# Minibinder design against an IraD/Gp25-like protein

The target is an IraD/Gp25-like domain-containing protein from Sandaracinus amylolyticus.

Target sequence: MMRRGLFDRLESGARQIGEAESIVAHLHALLNARGIVDLTDLVHTLPDGMRSVELTIKKAIESHEPRLAQVSVRHLPGDDALRLDFQVQARLAADPRRALRLRTWVRLPGRFRVD

Starting binder: MSEEDRHEMKMIIATGIVFLLNAESAIKQSKSKKIKKKLQRQAVEIVEITIEQLEALRDKINN

Predicted starting complex, target first:
Amino acid sequence: MMRRGLFDRLESGARQIGEAESIVAHLHALLNARGIVDLTDLVHTLPDGMRSVELTIKKAIESHEPRLAQVSVRHLPGDDALRLDFQVQARLAADPRRALRLRTWVRLPGRFRVD
Amino acid sequence: MSEEDRHEMKMIIATGIVFLLNAESAIKQSKSKKIKKKLQRQAVEIVEITIEQLEALRDKINN
């Protein structure tokens, strides 16, 4: 019993790291999936379209990733125009004292890639 | 033309616009001539992909 208490604390720490990695993987998958991020209203918001993308992504994350709360999304400029990079800041819904800062991206669906 | 086809058309157009805005921003912020040239080629690629997607949708609608 006493020995399990120590192992439980170590496993809890490993689970926290694994949960963050799971969340990042899920955000990447959902942002790149068809039909999850709907950009059709952005046609009406130019030239401030990137702010509208940030808000659209925030809503998609809040709707599909219940482990995150108070989501904030910021577009990050990069050197690959075929991907949109974002910084996501949020808090864990189960423990709002814990903040996360994550980086993810959305890739333009291409016809195919040969490399 | 169905409602699904109209939605897909709007998604193709909106996606193309967003990625072109991203490319424009990246070109303006880049301090590297090499990276600017890459980004300019990618902007053209975004246009080509958007055209191909619209052509595919046109063909689907016509059949």
């Amino acid at each position: 019993m006493m020995r399990r208490g120590l192992f439980d604390r170590l496993e809890s720490g490993a689970r926290q790291i694994g949960e963050a990695e799971s969340i990042v993987a899920h955000l990447h998958a959902l942002l790149n999936a068809r039909g999850i991020v709907d950009l059709t209203d952005l046609v009406h918001t130019l030239p401030d379209g990137m702010r509208s993308v940030e808000l659209t992504i925030k809503k998609a994350i809040e709707s599909h990733e219940p482990r995150l709360a108070q989501v904030s999304v910021r577009h990050l400029p990069g050197d690959d125009a075929l991907r949109l990079d974002f910084q996501v800041q949020a808090r864990l819904a189960a423990d709002p004292r814990r903040a996360l800062r994550l980086r993810t991206w959305v890739r333009l669906p291409g016809r195919f890639r040969v490399d | 033309m169905s409602e699904e086809d109209r939605h897909e058309m709007k998604m193709i157009i909106a996606t193309g616009i967003v990625f072109l805005l991203n490319a424009e921003s990246a070109i303006k912020q880049s301090k590297s001539k090499k990276i600017k040239k890459k980004l300019q080629r990618q902007a053209v690629e975004i246009v080509e992909i958007t055209i191909e997607q619209l052509e595919a949708l046109r063909d689907k609608i016509n059949n």

All structures and binding effects here are computed, not measured, and may be mistaken.

1. The first step pairs binder mutations I17T and L39R. I17, on helix 1, rests on target L46, while L39, on helix 2, lies against target loop residues D79 and A81. Computed binding goes down. R39 forms a salt bridge with target D79 and a hydrogen bond to the G78 backbone, but T17 hardly reaches the target and binder K38 loses its backbone bond. The lost contacts may outweigh the new ones.

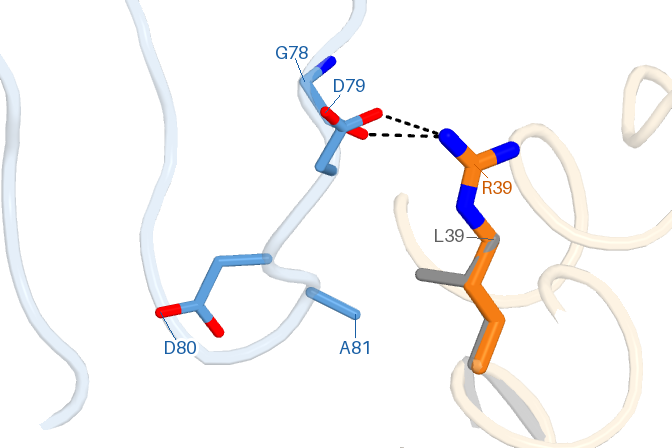
L39R beside target G78, D79, D80 and A81, with the old side chain gray, the new one orange and the target blue. Dashes in these pictures mark polar contacts in a single prediction; the description keeps to bonds found in a majority of the models.

2. Q42R and I49T both alter helix 2. Q42 hydrogen-bonds to target D80 and the A81 backbone and also touches L82; I49 contacts target L108. The pair is predicted to impair binding severely. No reliable complex emerges, but arginine may fit glutamine's site poorly, and threonine offers less hydrophobic surface than isoleucine.

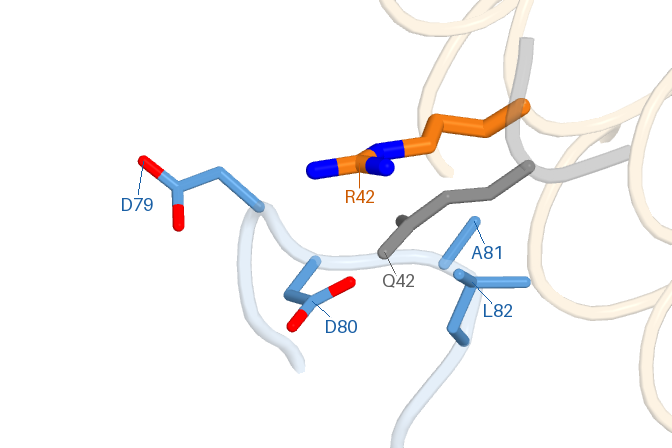
Q42R with target D79, D80, A81 and L82.

3. Q42L replaces the same glutamine, and E45T shortens a side chain lying on target L82. Computed binding drops sharply. The binder's placement becomes uncertain, plausibly because leucine cannot make the hydrogen bonds of Q42, though E45T may contribute.

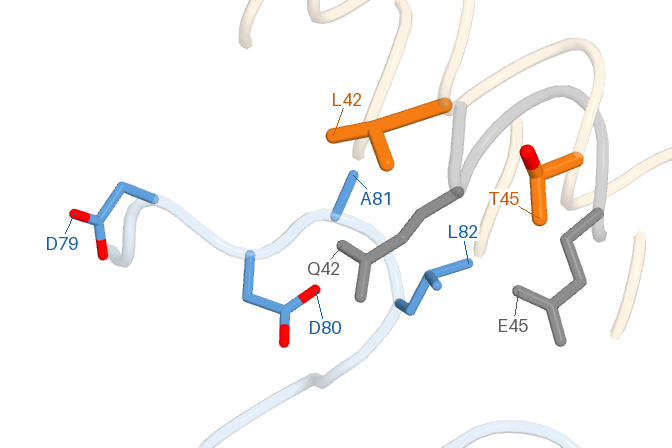
Q42L and E45T near target D79 to L82.

4. L39W enlarges the binder leucine beside target D79 and A81, and E52Q neutralizes a helix 2 residue with no lasting target contact. This is expected to hurt. W39 spreads across target G78 to A81, and binder E8 gains a salt bridge to target R34, but Q42 slips off target L82. The bulky ring may disturb the loop's fit.

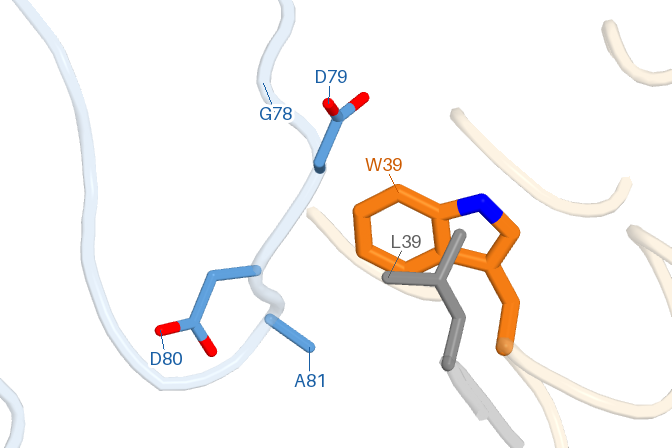
L39W against target G78, D79, D80 and A81.

5. H7Y and A14M fall on helix 1, where H7 hydrogen-bonds to target D38 and A14 touches target L39. Predicted binding is essentially unchanged. Y7 trades its bond for packing against target D38 and T40, while M14 reaches target L39, L42 and V43. These effects may cancel, and the starting binder remains the working design.

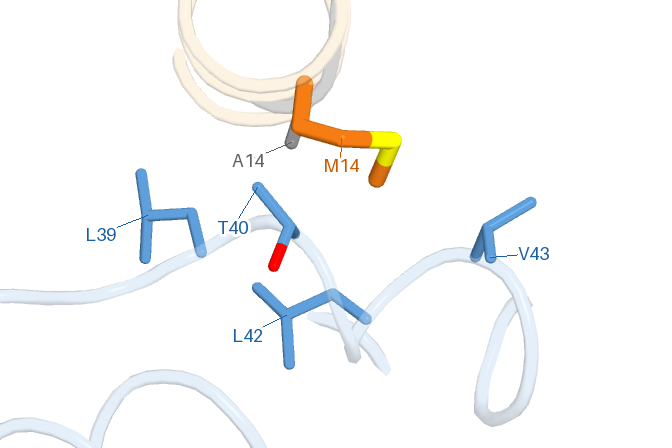
A14M among target L39, T40, L42 and V43.

6. K10G removes a helix 1 side chain resting on target T40, and I35Y enlarges a helix 2 residue that only grazes target D79. The combination is predicted to impair binding. Y35 settles against D79, but G10 nearly loses T40, and binder L39 leaves the target loop. Glycine could also weaken the helix.

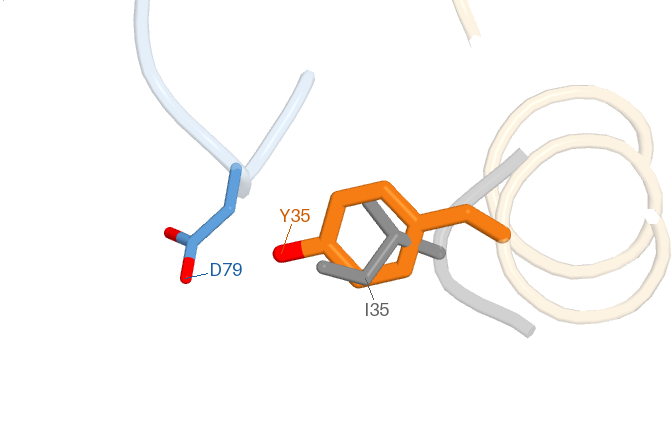
I35Y next to target D79.

7. F19Y adds a hydroxyl to the helix 1 ring lying among target L82, R83, L84 and L108. It comes with Q29K, at a position without a stable contact. Computed binding holds level, and neither is kept. Y19 preserves the packing, adds target R107 and hydrogen-bonds to the target backbone at V106 and L108, while K29 stays free. The new bonds may only repay the cost of taking the hydroxyl out of water.

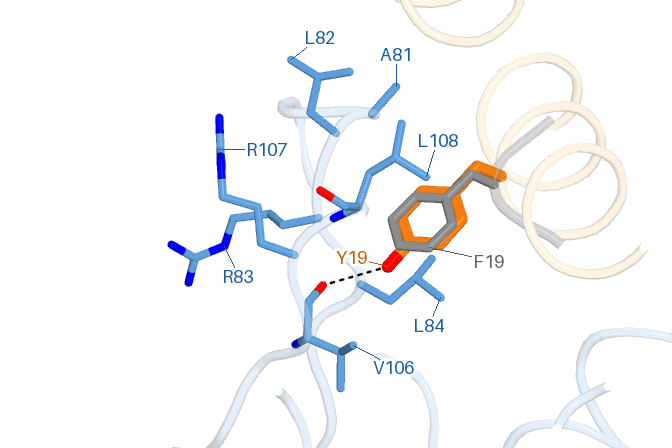
F19Y with target A81 to L84 and V106 to L108.

8. I17H changes the contact with target L46, and F19D replaces the ring between target L84 and L108. These are expected to hurt badly. The model finds no dependable arrangement, probably because both put polar groups against leucines, with aspartate also burying a charge.

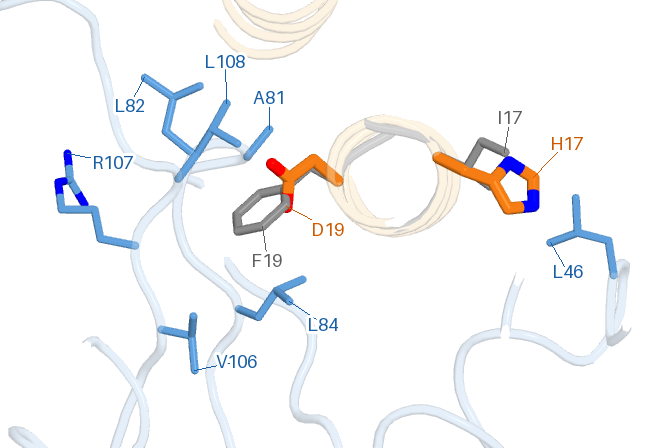
F19D and I17H, overlaid on the working design's pose, near target L46, L82, L84 and L108.

9. Q29M and E52D change two residues that make no consistent target contact. No appreciable change in binding is predicted, so both are dropped. M29 reaches target P77, and D52 forms a salt bridge with target R111. Such peripheral contacts may be too exposed to add much.

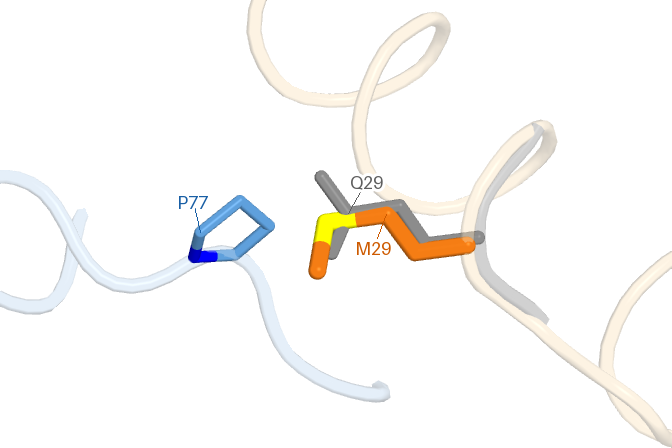
Q29M beside target P77.

10. N22E and Q42D make two amides acidic. N22, on helix 1, bonds to target H75 and touches M50 and L84; Q42 bonds to target D80 and A81. Computed binding falls. E22 keeps its packing but loses the hydrogen bond, and D42 holds the A81 backbone while sitting close to the negative D80. Repulsion there is a likely contributor.

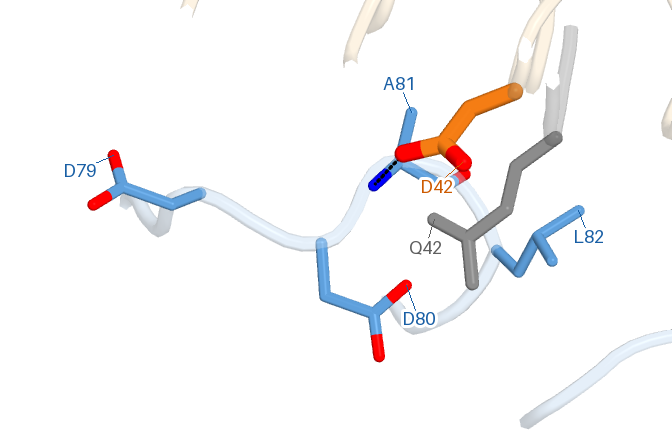
Q42D facing target D79, D80, A81 and L82.

11. K10Y replaces the lysine on target T40, and N22L the asparagine bonded to target H75. The step is predicted to impair binding. Y10 only brushes T40, L22 touches target M50 and L84 without bonding to H75, and binder V18 loses target V53. Any of these losses could matter.

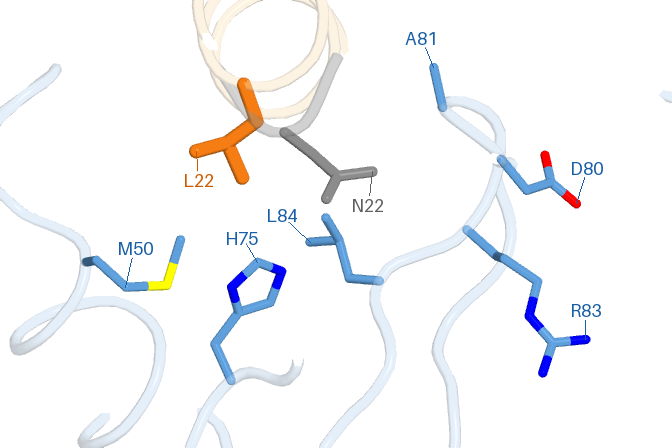
N22L surrounded by target M50, H75, R83 and L84.

12. A14F enlarges the alanine on target L39, while F19I replaces the ring between target L84 and L108. Computed binding goes down steeply. With no trustworthy pose, the cause is open: F14 may crowd the target, and branched isoleucine may be a poor substitute for a flat ring.

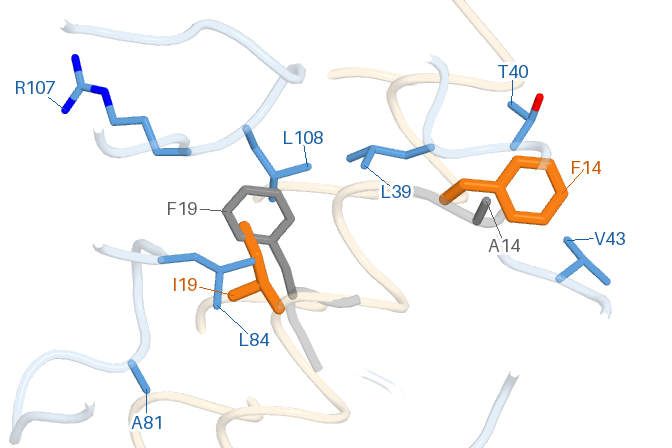
F19I and A14F with target L39, T40, V43, L84 and L108.

13. F19R and L39R put arginines where the binder meets target L84 and L108, and target D79 and A81, respectively. A large loss of binding is predicted, with no well-defined complex. Since L39R still allows a pose in step 1, a charge in the hydrophobic site of F19 is the stronger suspect.

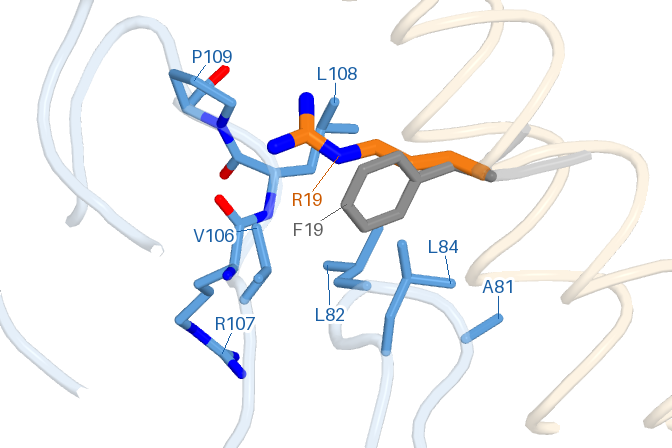
F19R, superimposed on the working design's pose, among target L82, L84 and V106 to P109.

14. A14R and A23E add charges to helix 1, where the alanines touch target L39 and, faintly, target A81. The pair is expected to hurt greatly, and the binder cannot be placed with confidence. Methionine fits at 14 in step 5, so length alone is an unlikely cause. R14 may bury its charge, or E23 may be repelled by the acidic target loop.

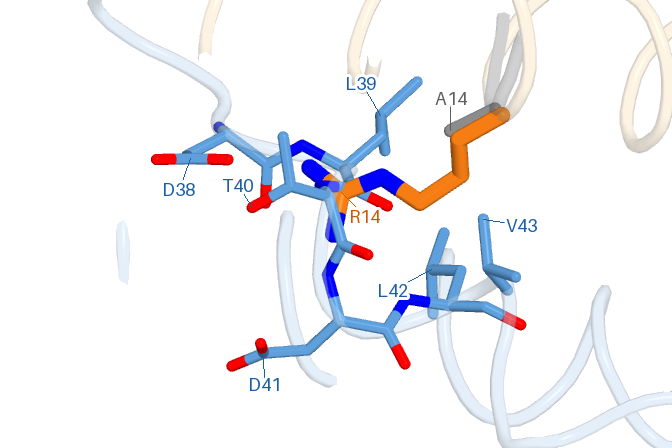
A14R, laid onto the working design's pose, beside target D38 to V43.

15. F19W expands the ring beside target L84 and L108, and Q42M replaces the amide bonded to target D80 and A81. Together they are predicted to impair binding heavily. No convincing pose remains; tryptophan may be too wide, and methionine cannot reproduce the amide's bonds.

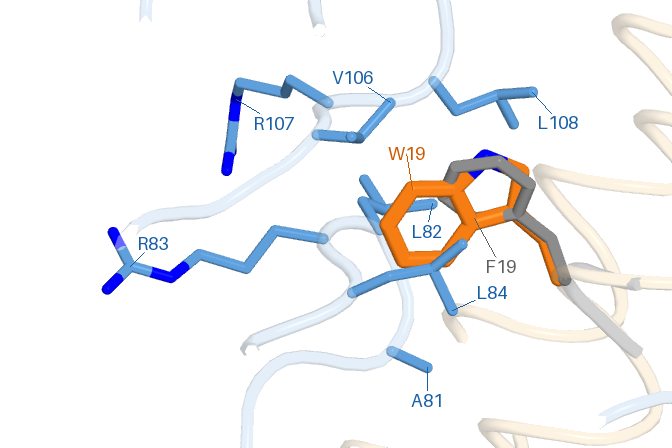
F19W, placed on the working design's pose, with target L82, L84 and V106 to L108.

16. A23V adds bulk where the binder skims target A81, and Q42R again replaces the partner of target D80. Computed binding plunges and the complex is left unresolved. The resemblance to step 2 points toward arginine at 42, although it is never tested alone.

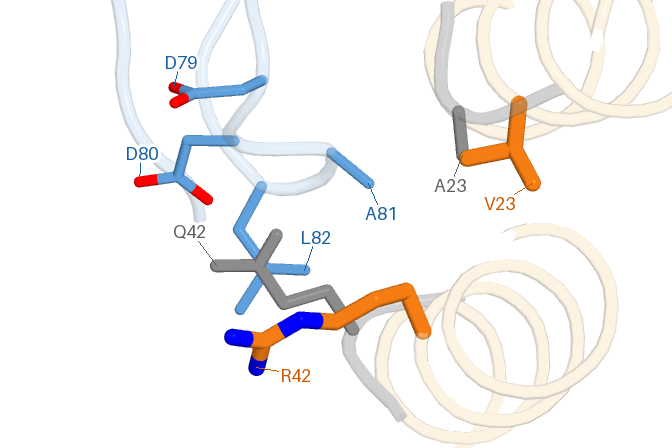
Q42R and A23V near target D79, D80, A81 and L82.

17. F19Y returns to the site between target L84 and L108, now with L21Y, whose helix 1 leucine scarcely meets target L46 and G49. Computed binding goes up, and both mutations enter the working design. Y21 lies on target L46, and Y19 bonds to the target backbone from V106 to L108. Binder S25 and Q29 also engage target P77. Given the neutral result of step 7, the gain probably comes from Y21 or from the two tyrosines together.

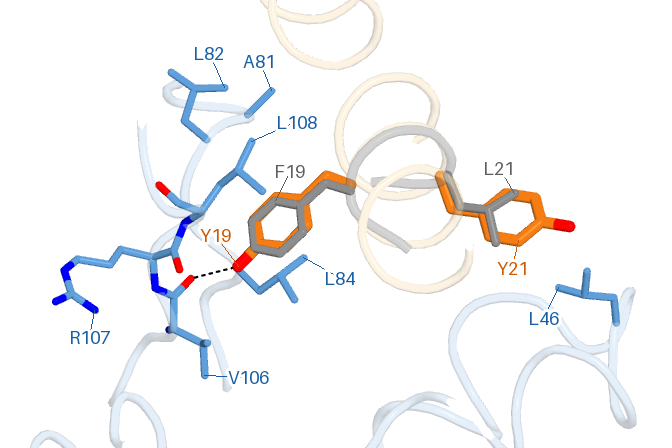
F19Y and L21Y with target L46, L82, L84 and V106 to L108.

18. N22S shortens the asparagine, which now bonds to target H75 and the A81 and R83 backbone and touches L84. K37A trims a helix 2 lysine with no steady partner. Predicted binding stays about the same, and neither is adopted. S22 makes only glancing contacts, and the links to target P77 vanish, while binder E45 and I46 gain packing. Those gains may compensate, or the bonds of N22 may be dispensable.

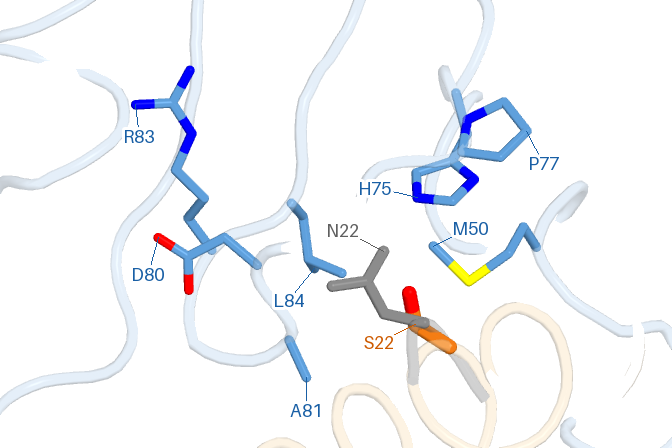
N22S amid target M50, H75, A81, R83 and L84.

19. N22S changes that asparagine beside target H75 again, this time with S25I, at the helix 1 serine touching target P77. The pair is predicted to improve binding and joins the working design. S22 bonds to H75, and I25 lies against P77. Binder A14, I17 and V18 gain contacts, while M11 loses its own. Step 18 suggests that isoleucine's hydrophobic cover of the proline makes the difference, perhaps helped by the smaller serine nearby.

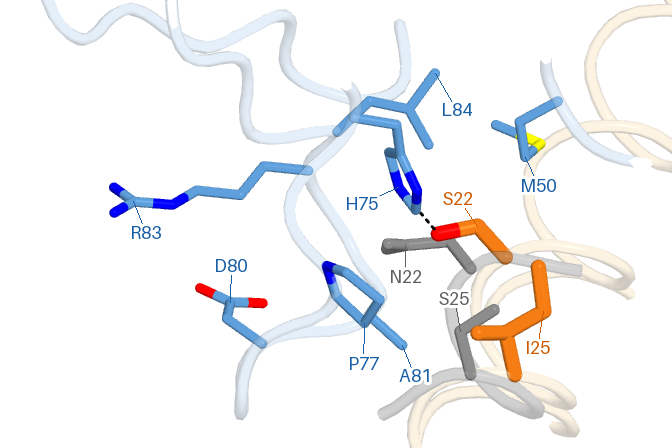
N22S and S25I with target M50, H75, P77 and L84.

The best design overall carries F19Y, L21Y, N22S and S25I. Its modelled interface is confident, and its predicted binding is far better than the starting binder's.

Final binder: MSEEDRHEMKMIIATGIVYLYSAEIAIKQSKSKKIKKKLQRQAVEIVEITIEQLEALRDKINN

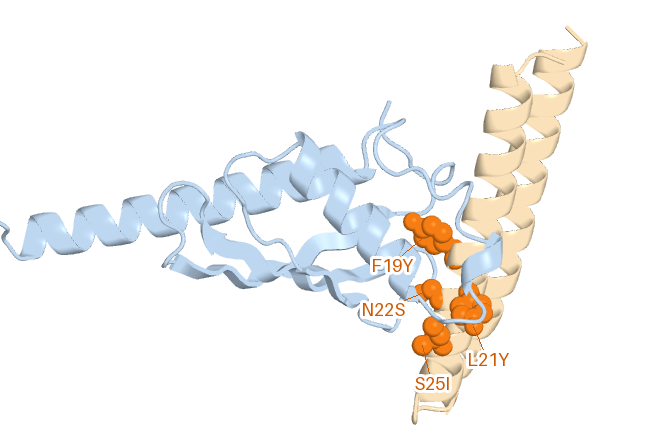
The final complex, with the target pale blue, the binder pale orange and the mutated side chains as orange spheres.

The predictions favor a binder built around positions 19 and 42, although every mutation was tested in a pair. Position 19 suits phenylalanine or tyrosine, packed among target L82, L84 and L108. Position 42 suits glutamine, bonded to target D80 and the A81 backbone.

Along helix 1, they favor hydrophobic residues at 17 and 18, tyrosine at 21 against target L46, G49 and M50, a small polar residue at 22 facing target H75, and isoleucine at 25 on target P77. Lysine at 10 and alanine at 14 are worth keeping against target T40. On helix 2, the favored design retains L39 on the target's D79 to A81 loop, and I46 and I49 on target L108.

The predictions argue against charged, branched or oversized residues at 19, replacing Q42, and arginine or tryptophan at 39. Phenylalanine or arginine at 14 and larger residues at 23 are also suspect. Added salt bridges at the rim bring no evident computed gain.